Sequence changes in a nanobody directed at barstar

The target is barstar, the ribonuclease (barnase) inhibitor, from Bacteroidota.

Target sequence: MEKQITIDGNRITSITSFYEEINRVFMTGEDWQLGNSLDAFNDLLYGGFGAIKSDEPVTLLWHNMDKSRQALGHAATRQYYEEKLLPESPFNKEHFREKLDELDRGEGQTYFDILLEIIADHPNIRLRPADE

Starting nanobody, numbered sequentially along the chain: QVQLVESGGGLVQAGGSLKVSCAASGRTSNIWLMAWFRQAPGKEREFVSGINLFGRTRYADSVKGRFTISRDNTKNTVSLQMDSLKPEDTAVYYCAASSEVGVIYTDERDYDYWGQGTQVTVSS

Co-folded model of the target and the binder:
Amino acid sequence: MEKQITIDGNRITSITSFYEEINRVFMTGEDWQLGNSLDAFNDLLYGGFGAIKSDEPVTLLWHNMDKSRQALGHAATRQYYEEKLLPESPFNKEHFREKLDELDRGEGQTYFDILLEIIADHPNIRLRPADE
Amino acid sequence: QVQLVESGGGLVQAGGSLKVSCAASGRTSNIWLMAWFRQAPGKEREFVSGINLFGRTRYADSVKGRFTISRDNTKNTVSLQMDSLKPEDTAVYYCAASSEVGVIYTDERDYDYWGQGTQVTVSS
Repeated sequence: MEKQITIDGNRITSITSFYEEINRVFMTGEDWQLGNSLDAFNDLLYGGFGAIKSDEPVTLLWHNMDKSRQALGHAATRQYYEEKLLPESPFNKEHFREKLDELDRGEGQTYFDILLEIIADHPNIRLRPADE
Repeated sequence: QVQLVESGGGLVQAGGSLKVSCAASGRTSNIWLMAWFRQAPGKEREFVSGINLFGRTRYADSVKGRFTISRDNTKNTVSLQMDSLKPEDTAVYYCAASSEVGVIYTDERDYDYWGQGTQVTVSS
């Protein structure tokens, strides 16, 4: 029997609220919160903490996924890269400059696209849009 | 809600090349995965190649190095360039699609939408 976990896209209006929803859904049984990063989200999907056991088969149902695609779309992604490029930022600015340029040319992935690609790299996870 | 229409099948001599294409219409915004399957007479339908929304590809071992799958997301089309064709490549080629996000599936049961098929015949 395959576990189903529902992500409520109605709660997702920004990158920050995406991680709030992920923590609400996956981390209820933990006494700590998942960090707001792509690496943390990737680690979550391997399982072994939170709602997913190690390599457990899981179907993710993403309600109102089109709204999430829009909320984590071009504008949000552009802002994300701009924040990485701030003078006080410790991140590799050449890398994020390249990503921002790709996005502005229409060749880059949105933040939503990156999340989907992460999900697709985990064979134990299937994602289904819900209420389409 | 999604319709898939294949084109480009035909007759070709062994060693030749052929390109089949598949156009998707209808509610295409959630098509994650597109793939080609084939079925030779008397055999089960088998996976040939798949490609996801971001261009990652997978090939059956029997076609790797000879076939190239490509996808145009603006036209919602997938194509399969078939080079160095052999008589054993003779089959009906089917376009398939899935809105489910995951690995590139090789099991036909993981695909939600199917085209009608196009015949490819490779003569010796």

All structures and effects described here are computed, and none has been confirmed by experiment.

(1) Leu53Phe/Ser99Glu changes Leu53 in CDR2, which has no steady target contact, and Ser99 in CDR3, which grazes target Leu127 and Pro129. Scored against the starting sequence, this mutant is predicted to bind far better. Glu99 packs against target Pro129, while Phe53 stays unengaged. Binder Ser29 gains a backbone hydrogen bond to target Arg69, and binder Trp32 and Phe54 add contacts with target Phe112 and Ala120, respectively. The loops may simply seat better, but neither change is tested alone. The mutant becomes the parent sequence.

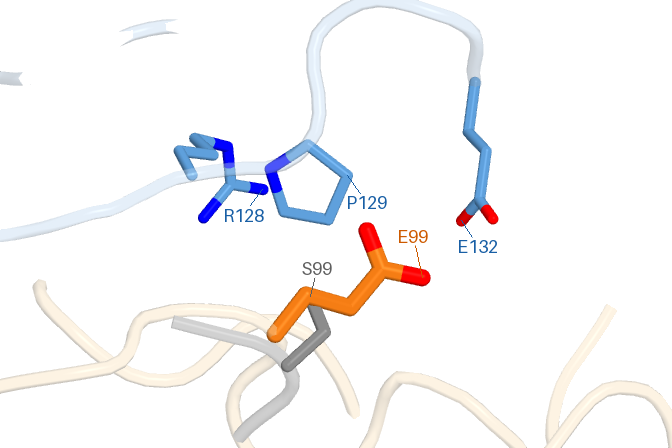
Ser99Glu near target Arg128, Pro129 and Glu132, with the old side chain gray, the new one orange and target residues blue. Here and below, any dashes link polar atoms that lie close in one sampled model; some don't hold up in repeat predictions, and the text doesn't count them.

(2) Ser29Thr/Trp32Phe alters CDR1, where Ser29 bonds through its backbone to target Arg69 and Trp32 lies against target Met65, Phe112 and Leu116. The modelled hold on the target is far looser. Thr29 keeps the bond, but the smaller Phe32 misses Phe112. In CDR3, Val101 loses its backbone pairing with target Leu127, and Asp112 its salt bridge to target Arg128. These distant losses suggest a less well seated binder, and the parent sequence is kept.

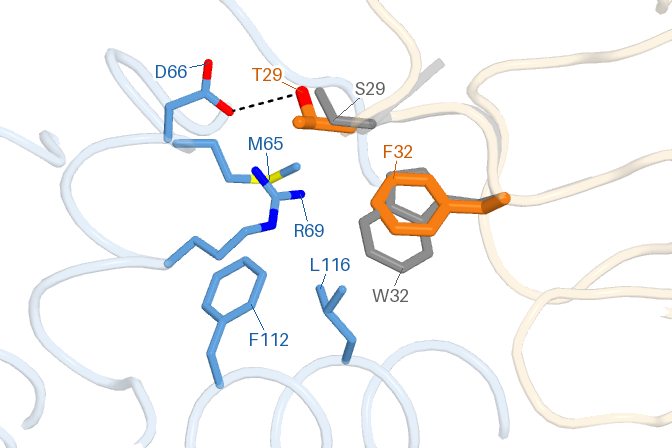
Ser29Thr/Trp32Phe with target Met65, Asp66, Arg69, Phe112 and Leu116.

(3) Glu100Ile replaces a CDR3 residue that forms salt bridges with target Arg126 and Arg128. In silico, the change should raise affinity. Ile100 packs against both arginines, although the salt bridges and a hydrogen bond from binder Tyr105 to Arg126 disappear. Exposed charge pairs compete with water, so covering the aliphatic stems of these arginines is probably worth more. This mutant is the new parent sequence.

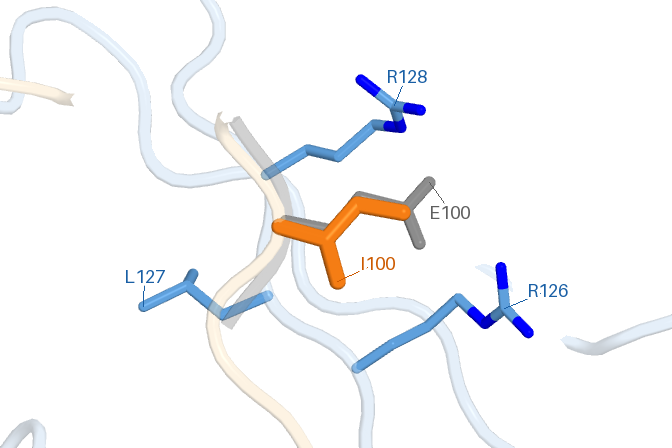
Glu100Ile beside target Arg126, Leu127 and Arg128.

(4) Asn30Arg/Arg56Tyr changes CDR1 Asn30, which hydrogen-bonds to target Arg69 and touches Pro129, and CDR2 Arg56, which pairs with target Asp121. Against the parent sequence, predicted binding is worse. Arg30 keeps the Pro129 contact and forms salt bridges with target Asp131 and Glu132, while Tyr56 hydrogen-bonds to target Glu117. These gains apparently fail to offset the losses, which include the Arg69 bonds of both binder Ser29 and Asn30. Neither change is retained.

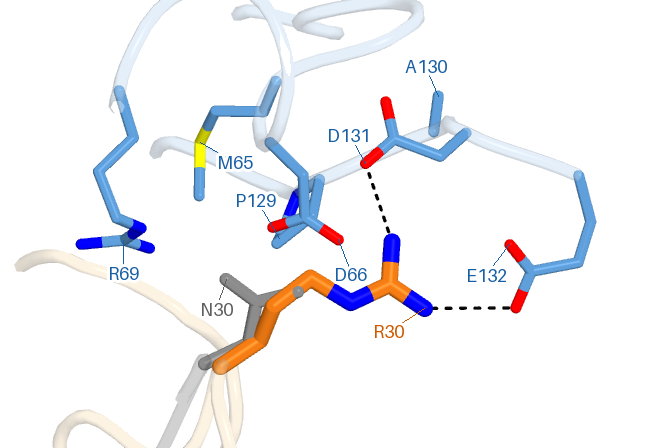
Asn30Arg among target Arg69, Pro129, Asp131 and Glu132.

(5) Arg27Lys/Asn52Gly involves Arg27 in CDR1, without a steady contact, and Asn52 in CDR2, which only brushes target Ala120. The computed hold is neither tighter nor looser. Lys27 forms a salt bridge with target Asp66, Gly52 makes no lasting contact, and binder Phe54 leaves target Leu116 and Ala120. The gains and losses may be minor or may cancel. The parent sequence stands.

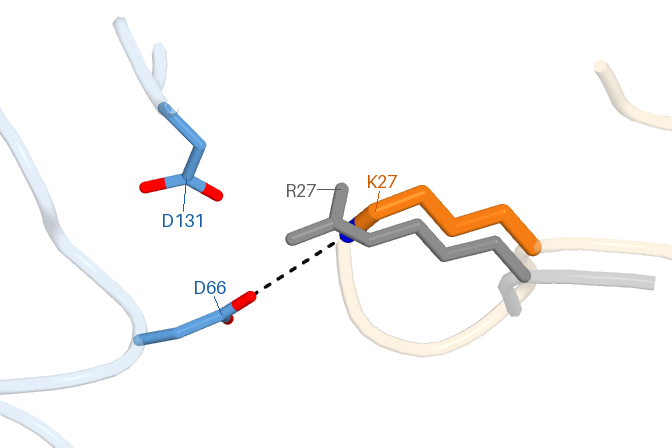
Arg27Lys near target Asp66 and Asp131.

(6) Phe54Ser removes a CDR2 ring that rests on target Asp113, Leu116, Glu117 and Ala120, along one helix. Affinity is expected to stay about the same. Ser54 touches only Glu117, but hydrogen-bonds to it. On this partly acidic surface, a small hydroxyl group can evidently stand in for the ring. The parent sequence keeps Phe54.

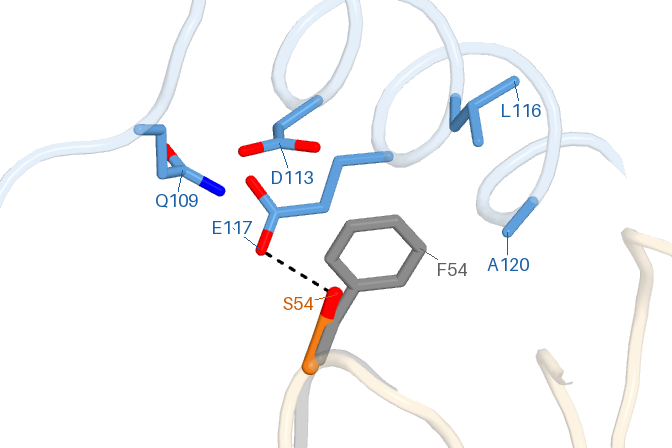
Phe54Ser against target Asp113, Leu116, Glu117 and Ala120.

(7) Asn30Ile/Phe54Lys replaces the same ring together with the asparagine that contacts target Arg69 and Pro129. Binding is predicted to be far worse than that of the parent sequence. Ile30 makes no steady contact, binder Ser29 loses its bond to Arg69, and Lys54 touches target Glu117 without forming a salt bridge. Because mutant 6 tolerates loss of the ring, the release of CDR1 is a plausible cause, though lysine may also fit poorly. Both changes are dropped.

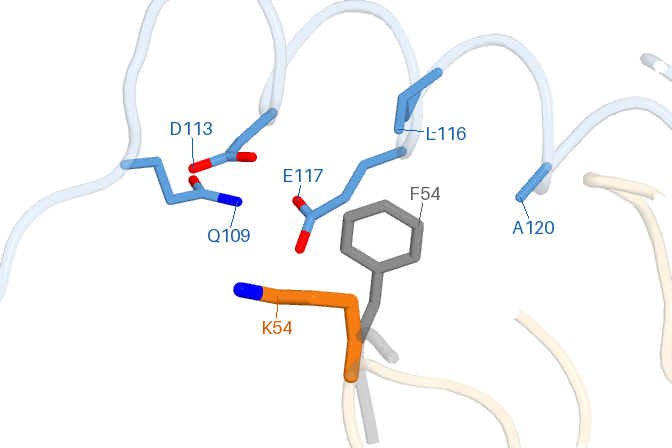
Phe54Lys against target Asp113, Leu116, Glu117 and Ala120.

(8) Glu99Tyr/Asp110Gln removes two CDR3 acids: Glu99, now only lightly touching target Leu127 and Pro129, and Asp110, which forms a salt bridge with target Arg126. The predicted hold is far looser. The model cannot place this mutant reliably, so new contacts cannot be assigned. Neutral glutamine cannot keep the salt bridge and tyrosine may disturb the loop, but the two effects are not separable. The parent sequence is unchanged.

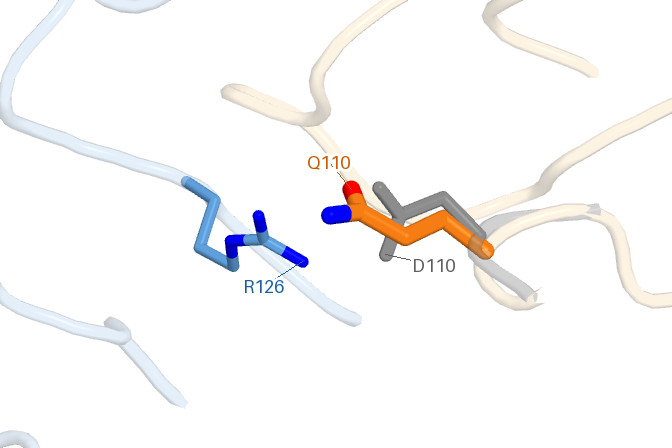
Asp110Gln near target Arg126, with the mutant laid onto the parent's pose.

(9) Phe54Tyr/Arg56Thr changes both the CDR2 ring on the target helix and the arginine paired with target Asp121. In silico, affinity should fall sharply. Again no dependable binding pose emerges, so contacts offer no explanation. Altering the two neighbours together may unsettle CDR2, and the mutant is discarded.

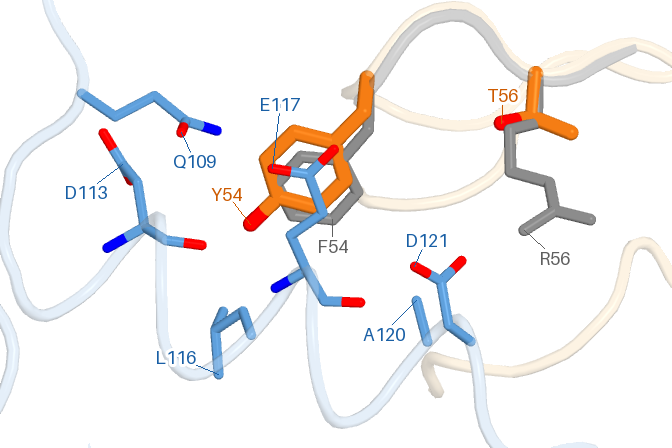
Phe54Tyr/Arg56Thr laid onto the parent's pose, near target Asp113, Leu116, Glu117, Ala120 and Asp121.

(10) Arg56Tyr/Val101Trp changes the partner of target Asp121 and a CDR3 valine that packs against target Leu116, Ala120 and Leu127 while pairing with the Leu127 backbone. Predicted binding is far worse. Trp101 keeps all these contacts, adds target Ile119 and hydrogen-bonds to the Leu116 backbone, while Tyr56 again trades Asp121 for target Glu117. The added contacts do not explain the result. The indole may be too bulky between helix and strand, but Tyr56 could contribute. The parent sequence is kept.

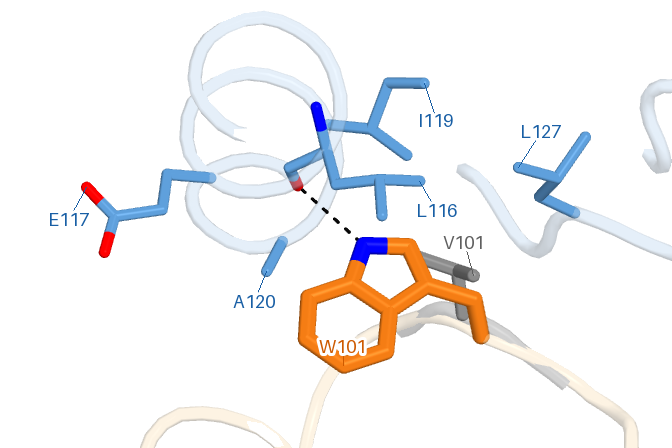
Val101Trp among target Leu116, Ile119, Ala120 and Leu127.

(11) Arg27Thr/Glu99Phe replaces the unengaged Arg27 and the glutamate that skims target Leu127 and Pro129. The modelled hold is far looser. Thr27 remains unengaged and Phe99 makes only glancing contact, but the binder shifts: its Ser29 and Asn30 both release target Arg69, and Asn30 also leaves Pro129. Together with mutant 8, this suggests that a ring at binder position 99 upsets the arrangement of the loops, although neither mutant isolates it. Neither change is carried forward.

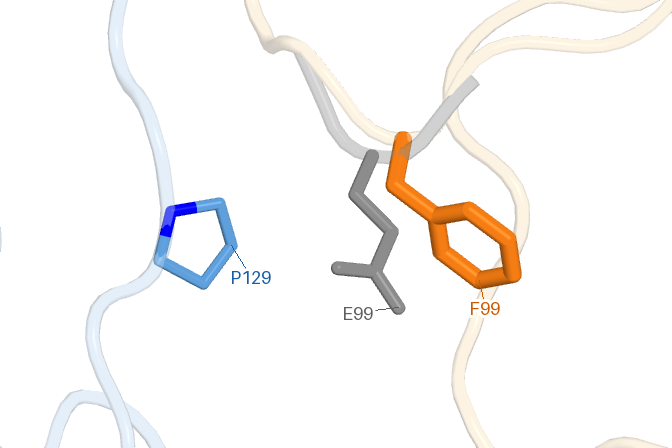
Glu99Phe beside target Pro129.

(12) Trp32Phe/Val103Pro changes the CDR1 tryptophan on target Met65, Phe112 and Leu116, and the CDR3 valine on target Pro123. Affinity is predicted to rise. Phe32 now rests on target Ala120, which binder Phe54 vacates, and Pro103 keeps the Pro123 contact. The contacts show no obvious gain, but proline may stiffen CDR3 in a suitable shape. Phe32 also occurs in mutant 2, with another partner change and before Glu100Ile, so its own effect is unresolved. This mutant becomes the parent sequence.

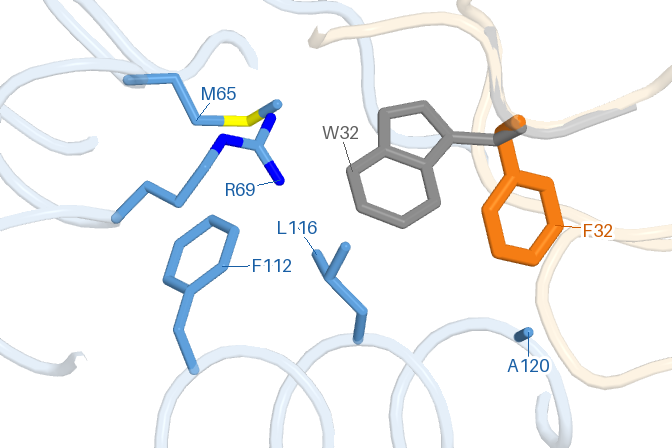
Trp32Phe with target Met65, Phe112, Leu116 and Ala120.

(13) Phe53Pro/Arg56Leu alters CDR2, where Phe53 just reaches target Asp113 and Arg56 pairs with target Asp121. Binding is computed to be about equivalent to that of the parent sequence. Neither new residue holds a steady contact, but binder Ser29, Phe32 and Phe54 gain contacts with target Asp66, Leu116 and Gln109, respectively. The Asp121 salt bridge thus appears dispensable here, perhaps through this compensation. The parent sequence stands.

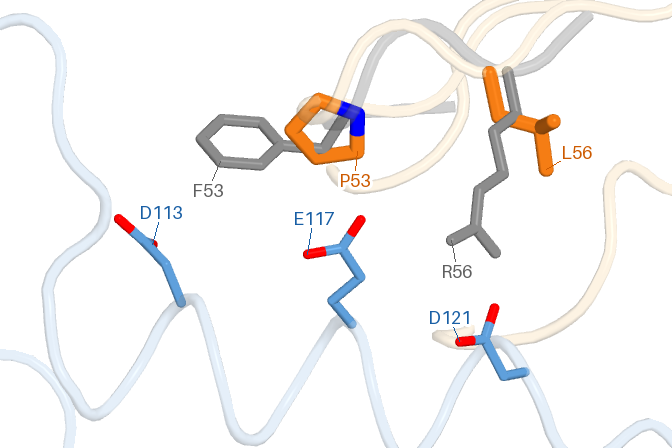
Phe53Pro/Arg56Leu near target Asp113, Glu117 and Asp121.

(14) Ser29Asn changes the CDR1 residue whose backbone bonds to target Arg69. The predicted hold is essentially unaltered. Asn29 keeps that bond, which needs no particular side chain, and adds one to target Asp66. The extra bond probably does little more than replace a bond to water, and the change is not adopted.

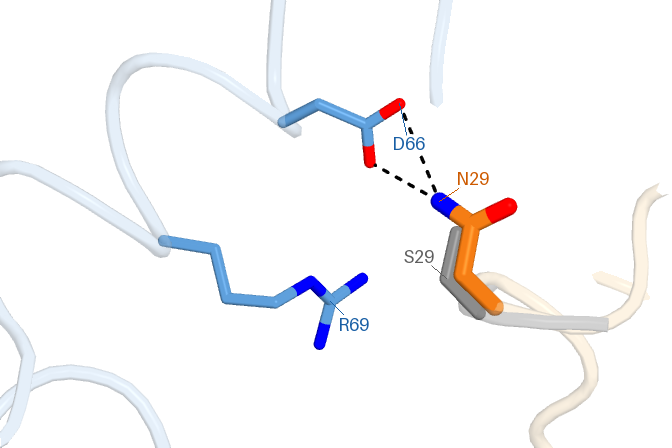
Ser29Asn with target Asp66 and Arg69.

(15) Asn30Leu/Tyr105Trp replaces the asparagine on target Arg69 and Pro129 and a CDR3 tyrosine that lies against target Arg126. In silico, the pair should lower affinity. Leu30 packs against target Met65, Asp66 and Pro129 but cannot supply the side-chain hydrogen bond to Arg69. Trp105 makes no steady contact, and binder Phe32 leaves target Ala120. Weaker engagement of either target arginine could account for the decline. The parent sequence is retained.

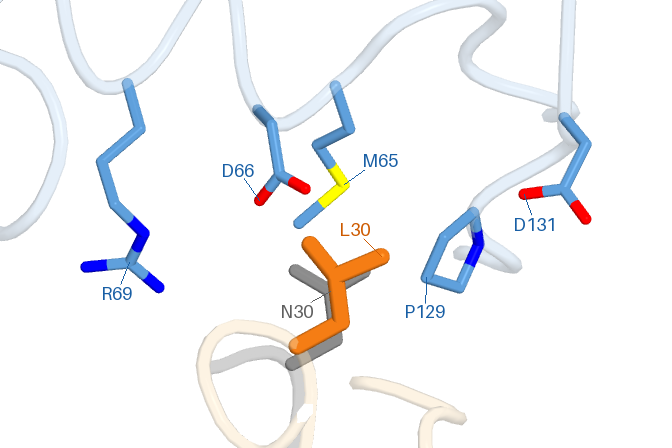
Asn30Leu among target Met65, Asp66, Arg69 and Pro129.

(16) Ser29Asn/Ile104Val changes the serine bonded to target Arg69 and a CDR3 isoleucine with no lasting target contact. Predicted binding is about equivalent. Asn29 again adds a bond to target Asp66, Val104 stays unengaged, and binder Phe32 moves from target Ala120 to Met65 and Leu116. With mutant 14, this suggests that the extra methyl group of Ile104 matters little. The parent sequence is kept.

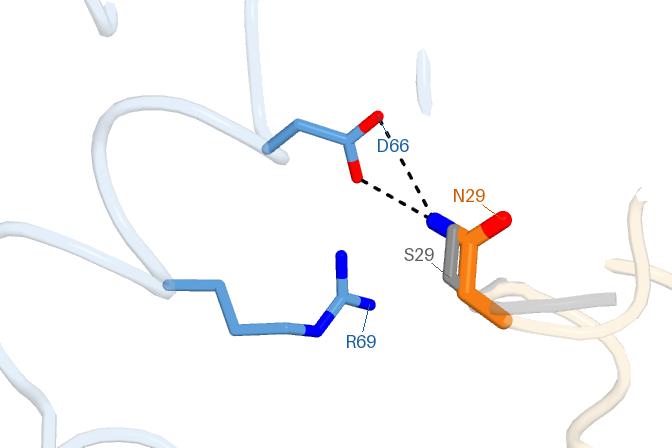
Ser29Asn beside target Asp66 and Arg69.

The best design is mutant 12, which carries Trp32Phe/Leu53Phe/Ser99Glu/Glu100Ile/Val103Pro. Its interface is modelled with confidence, and it is predicted to bind far better than the starting nanobody.

Final sequence: QVQLVESGGGLVQAGGSLKVSCAASGRTSNIFLMAWFRQAPGKEREFVSGINFFGRTRYADSVKGRFTISRDNTKNTVSLQMDSLKPEDTAVYYCAASEIVGPIYTDERDYDYWGQGTQVTVSS

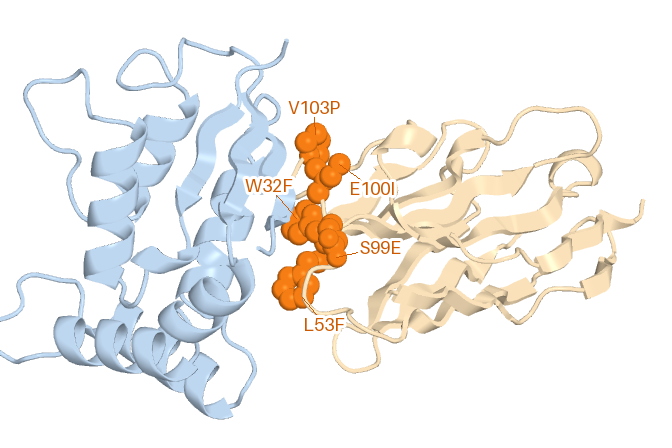
The final complex, with the target pale blue, the binder pale orange and side chains that differ from the start as orange spheres.

The predictions favor a binder whose CDR3 lies along the target strand from Arg126 to Pro129. Binder Val101 pairs with the Leu127 backbone and packs against target Ile119 and Ala120. Binder position 100 prefers isoleucine to glutamate over target Arg126 and Arg128, the only gain traced to a single change. Binder Tyr105 and Asp110 supply a ring and a negative charge to Arg126, Glu99 meets target Pro129, and Pro103 meets target Pro123.

In CDR1, the predictions favor the Ser29 backbone and a small polar Asn30 bonded to target Arg69, with an aromatic residue at 32 on the helical surface. Binder Arg27 pairs with target Asp66 and Asp131 in the final model, though its value is unproven. CDR2 contacts target Asp113, Leu116, Glu117 and Asp121 but is more permissive, accepting serine at 54 or, alongside Pro53, leucine at 56.

The changes to avoid, all seen only in double mutants, are replacement of binder Asn30, rings at 99, tryptophan at 101 or 105, tyrosine or threonine at 56, lysine or tyrosine at 54, and loss of the Asp110 charge. Extra salt bridges or hydrogen bonds do not by themselves raise predicted affinity for this target.